The nanobody covers a mostly helical surface of its target, an EexN family lipoprotein from Moraxella, where polar and charged side chains lie alongside hydrophobic ones. All structures and outcomes here come from computation, and no affinity has been measured.

Target sequence: MKKLAIFTITLLSLTACKQETYTVDFLKENEQKRNEVLEACKQNKQSDENCNNANEAQTRIKSEEFKKSMFEKPNSK

Starting nanobody: QVQLQESGGGLVQAGGSLRLSCAASGRTFGILYMGWFRQAPGKEREFVAAVSWSDGSTYYADSVKGRFTISRDNAKNTVFLQMNSLKPEDTAVYYCAGIVLVLSGRVVEAYTYWGKGTQVTVSS

Computed backbone of the complex, before any changes:
Amino acid sequence: MKKLAIFTITLLSLTACKQETYTVDFLKENEQKRNEVLEACKQNKQSDENCNNANEAQTRIKSEEFKKSMFEKPNSK
Amino acid sequence: QVQLQESGGGLVQAGGSLRLSCAASGRTFGILYMGWFRQAPGKEREFVAAVSWSDGSTYYADSVKGRFTISRDNAKNTVFLQMNSLKPEDTAVYYCAGIVLVLSGRVVEAYTYWGKGTQVTVSS
């Protein structure tokens, strides 16, 4: 019964330690990745470029949320 | 860690004026926006006015345009609200609010902070 396989490749290997570069726009659109990068930045486990870009993405999101609250008077309909 | 402190509230006759101040203190790395919201008894909190720290743009709720003026002192992380031609319906607790940048290790984080509020009462 043994089989085949071991090709058990685990894509789950630790390649996550590579320093992929993420743009500000990508991090704005991908909340999960943005939060992962920010947490890694707090622990000194991320590149300066990605931390700067994640900081900028979060700043833009907070600014947009605040602007919406100023104009959130939903159309009264 | 960061605190917003309001001052300047009080009781005033209709048609009168008040000036509110709010200072951000503590470990601030910077400010994106500061401004004012208000909440009258039995009502939802509503936006009043705000100013952008990046370009000085100002924003006002329609109910206060022409009567209230927001301004800032960048060097002191302080925002002011000059309230003129006050009406009884302006009676509320006025809250300072801001999007403040805080340095946490290598991360610049943006948080929303709120003051404790200052009462403004406009008698008719």

Residues are numbered sequentially along each chain, without an antibody numbering scheme. Every edit is to the binder, and each variant is built on and compared with the current lead, initially the starting design.

## R106Y and V108P

How does the variant with R106Y and V108P, both in CDR3, bind compared with the current lead?

Prediction: More weakly, and it cannot be placed reliably. In the lead, binder R106 forms a salt bridge with target D48 and hydrogen-bonds to target N44 and the Q46 backbone. Binder V108 makes a backbone hydrogen bond to target N55. Tyrosine lacks the charge and proline lacks a backbone NH, so either edit could contribute.

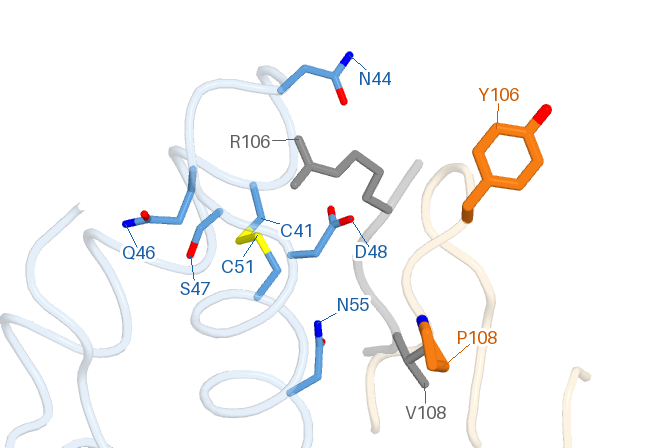
R106Y and V108P near target N44, D48 and N55, with old side chains gray, new ones orange and target residues blue. Dashes in these pictures mark polar contacts in a single prediction; the text goes by what most predictions agree on, which may be fewer bonds.

## A110E

Does A110E in CDR3 damage binding?

Prediction: It doesn't; binding is stable. The alanine rests against target K62, whereas glutamate only grazes that lysine and forms no salt bridge. Opposite charges apparently need suitable geometry as well as proximity.

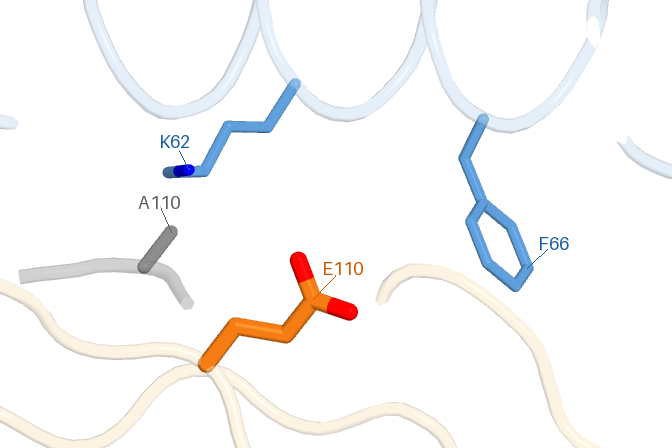
A110E with target K62 and F66.

## L32F and Y59R

If we introduce L32F in CDR1 and Y59R in CDR2, should we expect improvement?

Prediction: No, expect a decline, with no dependable pose. In the lead, binder L32 lies against target T59, and binder Y59 against target M70 and F71. Phenylalanine may crowd the first site, or arginine's charge may suit the second, hydrophobic one poorly.

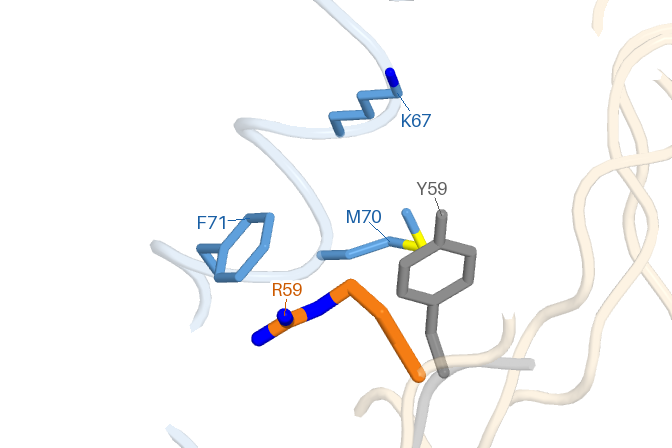
Y59R with target K67, M70 and F71.

## Y59N

What does Y59N do to binding?

Prediction: Nothing notable. Asparagine retains the tyrosine's contacts with target M70 and F71, and binder E44 picks up contact with target P74. This CDR2 position seems not to need an aromatic ring.

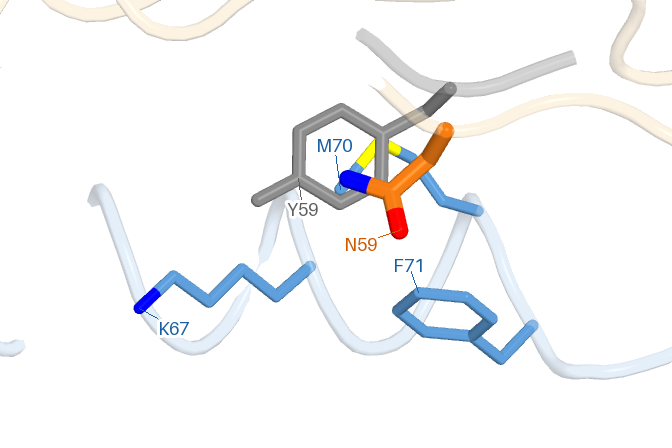
Y59N with target K67, M70 and F71.

## Y33Q and E109R

How does binding compare with Y33Q in CDR1 and E109R in CDR3?

Prediction: It is weaker, and the binder's placement is uncertain. In the lead, binder Y33 sits against target S63, F66 and K67, while binder E109 just brushes target K42 and Q58. Losing the ring may cost packing, and arginine may be repelled by the lysine, but the effects cannot be separated.

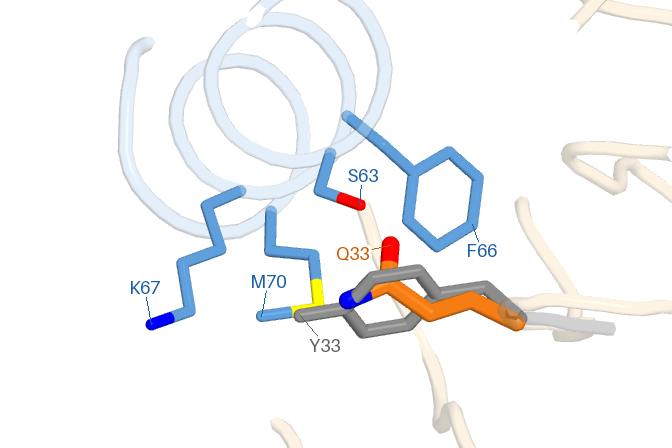
Y33Q with target S63, F66, K67 and M70.

## Y59H and R106M

Do Y59H and R106M harm binding?

Prediction: They do; binding suffers, and no credible pose emerges. Methionine cannot reproduce binder R106's salt bridge to target D48, and histidine puts a smaller, more polar ring beside target M70 and F71. Since asparagine is tolerated at binder position 59, losing the tyrosine is unlikely to be the whole explanation.

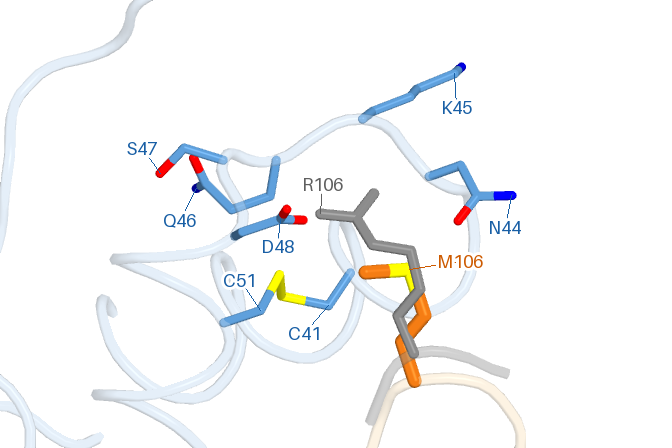
R106M with target N44, Q46 and D48.

## R106Y and V107M

Should we expect R106Y with V107M to improve the binder?

Prediction: No, expect a decline, with the pose unresolved. Binder R106's charged contact is again removed, and a longer, flexible side chain replaces V107, which nestles against target L38 and K42. Both variants containing R106Y fare poorly, but neither isolates it.

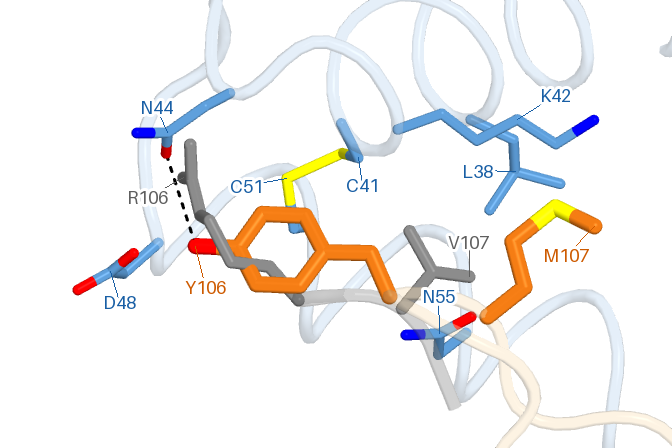
R106Y and V107M with target L38, K42, N44 and D48.

## V107F and V108Q

What do V107F and V108Q do to binding?

Prediction: Binding holds steady. Binder residue 107 trades target L38 and K42 for C51 and N52, while Q108 loses the backbone hydrogen bond to target N55 and hardly reaches it. Small gains elsewhere, including binder Y33 against target M70, may compensate. This stretch of CDR3 appears to have more than one workable arrangement.

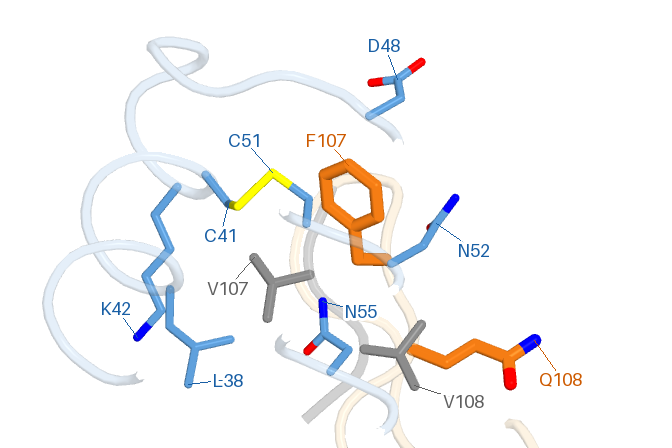
V107F and V108Q with target L38, K42, C51, N52 and N55.

## R106G

How does the R106G variant bind compared with the current lead?

Prediction: About as well. Glycine gives up all the arginine's contacts with target N44, Q46 and D48, while binder Y33 gains a hydrogen bond to target S63. Exposed salt bridges often contribute little because water competes for both partners. Losing the arginine is therefore probably not enough to explain the earlier declines.

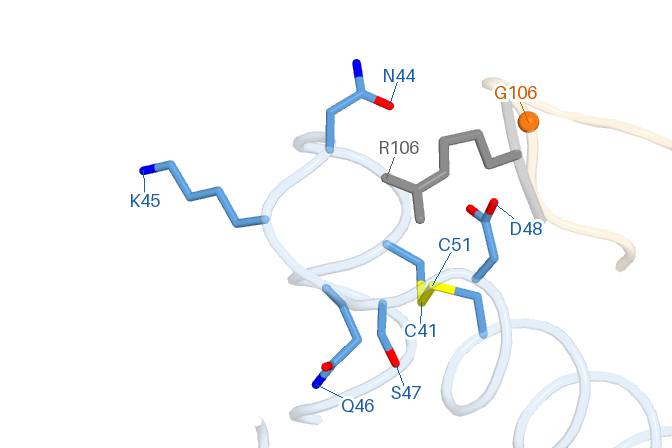
R106G with target N44, Q46 and D48.

## L32A and Y111E

Do L32A in CDR1 and Y111E in CDR3 damage binding?

Prediction: They don't; binding improves greatly, and this variant becomes the current lead. Binder Y111 has no consistent target contact, but glutamate there forms a salt bridge with target K62. Alanine eases off target T59, only skimming it and S63. Binder Y33 and A50 gain contact with target M70, and A50 leaves F66. The charge pair and the reduced bulk are both plausible contributors, and neither is tested alone.

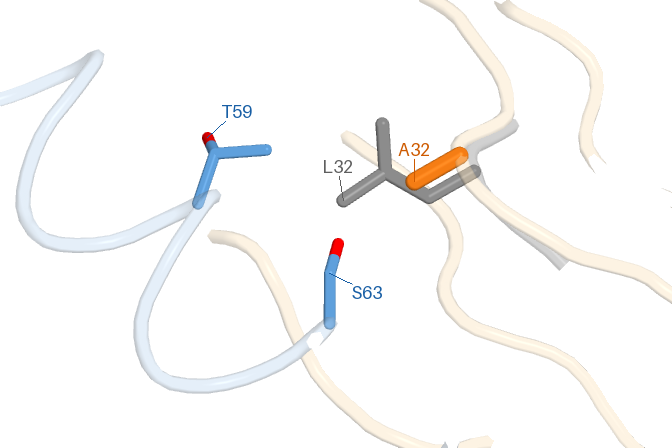
L32A with target T59 and S63.

## Y33L and A97V

If we add Y33L and, at the base of CDR3, A97V, should the binder improve?

Prediction: No, expect no meaningful change. Leucine keeps target F66 and K67 but gives up S63 and M70, while valine presses on F66, which the alanine hardly reaches. Binder E111 loses its salt bridge to target K62, so either the new packing compensates or that bridge is dispensable.

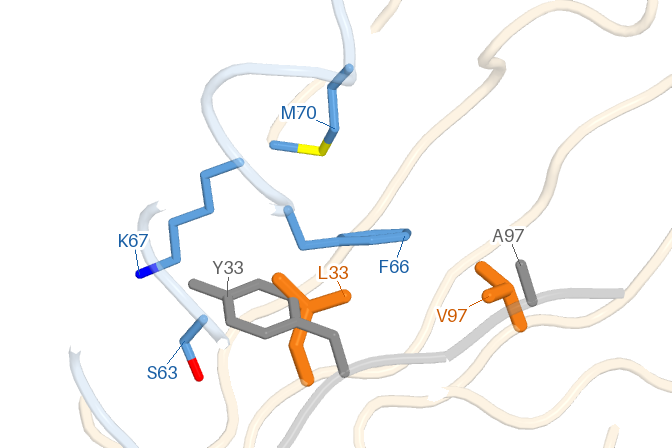
Y33L and A97V with target S63, F66, K67 and M70.

## A97Y

What does A97Y do to binding?

Prediction: It weakens binding sharply. Tyrosine does pack against target F66, as binder A50 now does too, but binder F37 loses that ring, A50 loses target M70, and the bridge from binder E111 to target K62 breaks. The preceding variant tolerates valine here and also lacks the bridge, so the likelier cause is excess bulk disturbing the packing around F66.

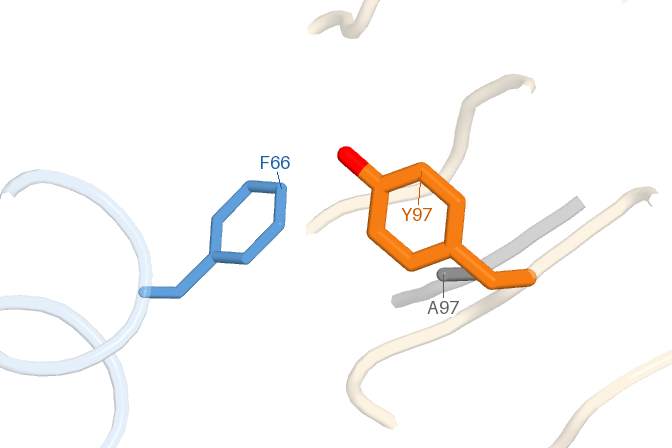
A97Y with target F66.

## G98Y and V107S

How does binding compare with G98Y and V107S, both in CDR3?

Prediction: It is much weaker, with no trustworthy pose. Binder G98 lies at the edge of target F66, where a large ring may not fit or may distort the loop. Serine also removes the hydrophobic surface that binder V107 offers target L38 and K42. Either could be responsible.

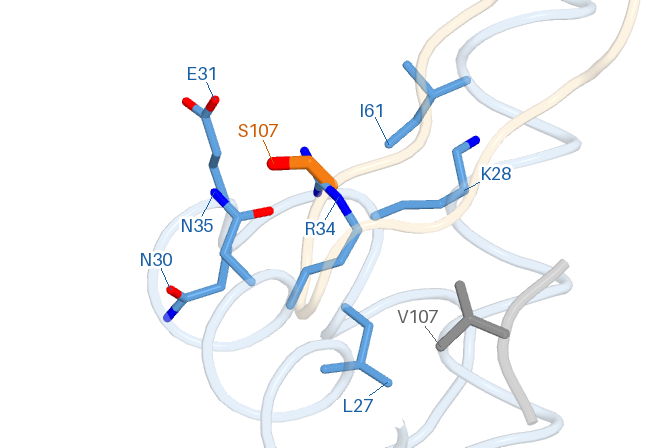
V107S laid onto the earlier design's pose, with target E31, R34 and N35 among the residues drawn.

## A32K and V107D

Do A32K and V107D hurt binding?

Prediction: They do, severely, and the pose is left in doubt. Lysine puts length and positive charge where binder A32 lightly meets target T59 and S63, on a lysine-rich helix. Aspartate might pair with target K42, but it would also sit beside hydrophobic L38. Neither edit can be singled out.

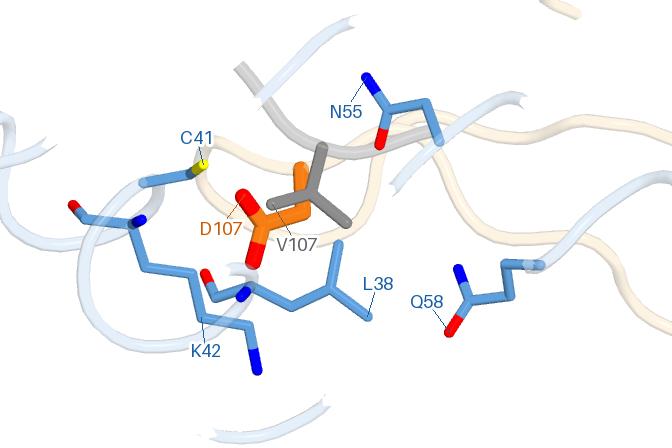
V107D laid onto the earlier design's pose, with target L38 and K42.

## Y33E

Should we expect Y33E to improve the binder?

Prediction: Yes, improvement is expected, and this variant becomes the current lead. The tyrosine lies against target S63, F66, K67 and M70. Glutamate gives up M70 but still packs on S63 and F66, adding a hydrogen bond to S63 and a salt bridge with K67. Its charge probably matters, since the variants carrying uncharged glutamine or leucine show no gain, though each has a second edit.

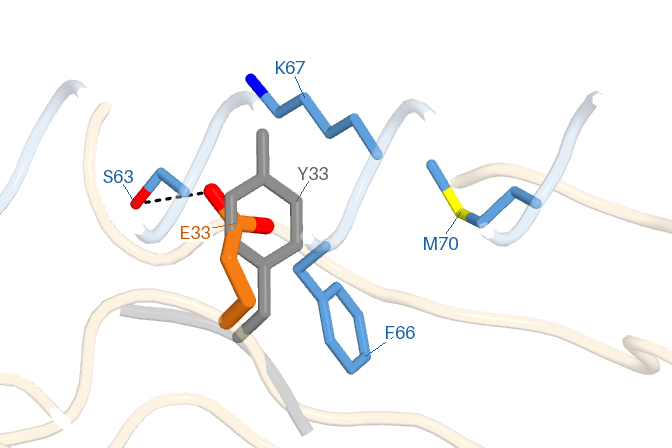
Y33E with target S63, F66, K67 and M70.

## A110P and T112N

What do A110P and T112N, both in CDR3, do to binding?

Prediction: They strengthen it, and this variant becomes the current lead. Proline keeps the alanine's contacts with target T59 and K62, adds Q58, and may stiffen the loop. Asparagine just reaches target F66, whereas the threonine has no lasting contact. The contacts point toward proline, but the gain belongs to the pair.

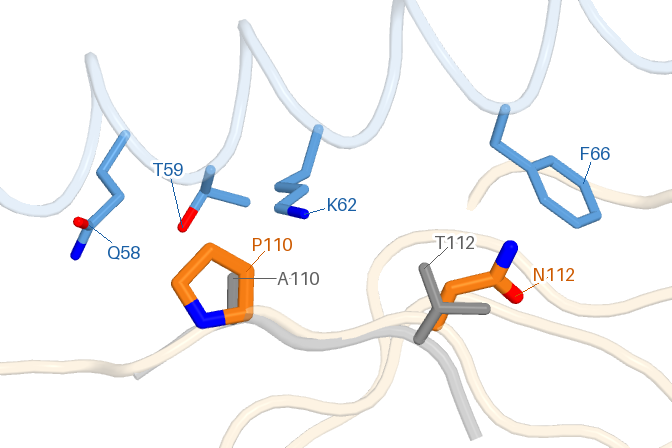
A110P and T112N with target Q58, T59, K62 and F66.

## Y59D and R106H

How does the variant with Y59D and R106H bind compared with the current lead?

Prediction: Far more weakly, and the pose shifts. Aspartate loses the tyrosine's contact with target M70 and only brushes K67. Histidine gives up the arginine's bonds to target Q46, D48 and N55, merely grazing K42 and N44. Binder V107 loses target L38, and binder V108 loses its packing on target N55 and its backbone bond to Q58. This wider loosening of CDR3 may explain the drop, though either edit could trigger it.

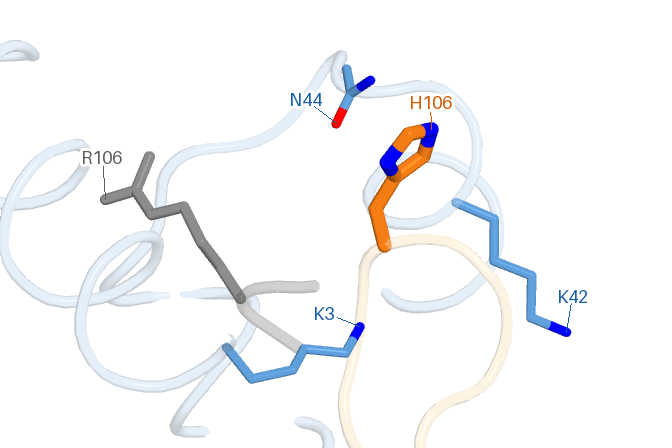
R106H with target K3, K42 and N44, the old binder laid onto the new pose.

## The final design

The best design carries L32A, Y33E, A110P, Y111E and T112N. It is predicted to bind far better than the starting nanobody, with a confidently modelled interface.

Final sequence: QVQLQESGGGLVQAGGSLRLSCAASGRTFGIAEMGWFRQAPGKEREFVAAVSWSDGSTYYADSVKGRFTISRDNAKNTVFLQMNSLKPEDTAVYYCAGIVLVLSGRVVEPENYWGKGTQVTVSS

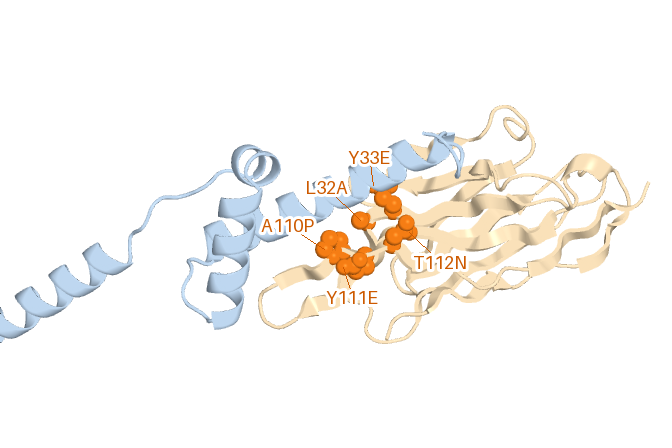
The final complex, with the target pale blue, the binder pale orange and side chains that differ from the start as orange spheres.

## What does this target want from a binder?

The predictions favor hydrophobic cover for target F66 and M70, supplied by binder F37, F47, Y59 and I99, with acidic side chains reaching the neighboring lysines. Glutamate at binder position 33, paired with target K67 and S63, is the only edit shown to help alone. Glutamate at 111, paired with target K62, helps in combination with a small residue at 32, whereas glutamate at 110 brings no gain.

Along CDR3, the predictions favor a hydrophobic residue at 107, a backbone at 108 free to hydrogen-bond with target N55 and Q58, and proline at 110 together with asparagine at 112. Binder R106 pairs with target D48, although glycine serves equally well in the starting design.

The clearest thing to avoid is a bulky ring at binder position 97, beside target F66. Bulk at 32 or 98, charge at 59, tyrosine, methionine or histidine at 106, serine or aspartate at 107, and proline at 108 also accompany weaker predicted binding, but only in paired edits, so those warnings are less certain.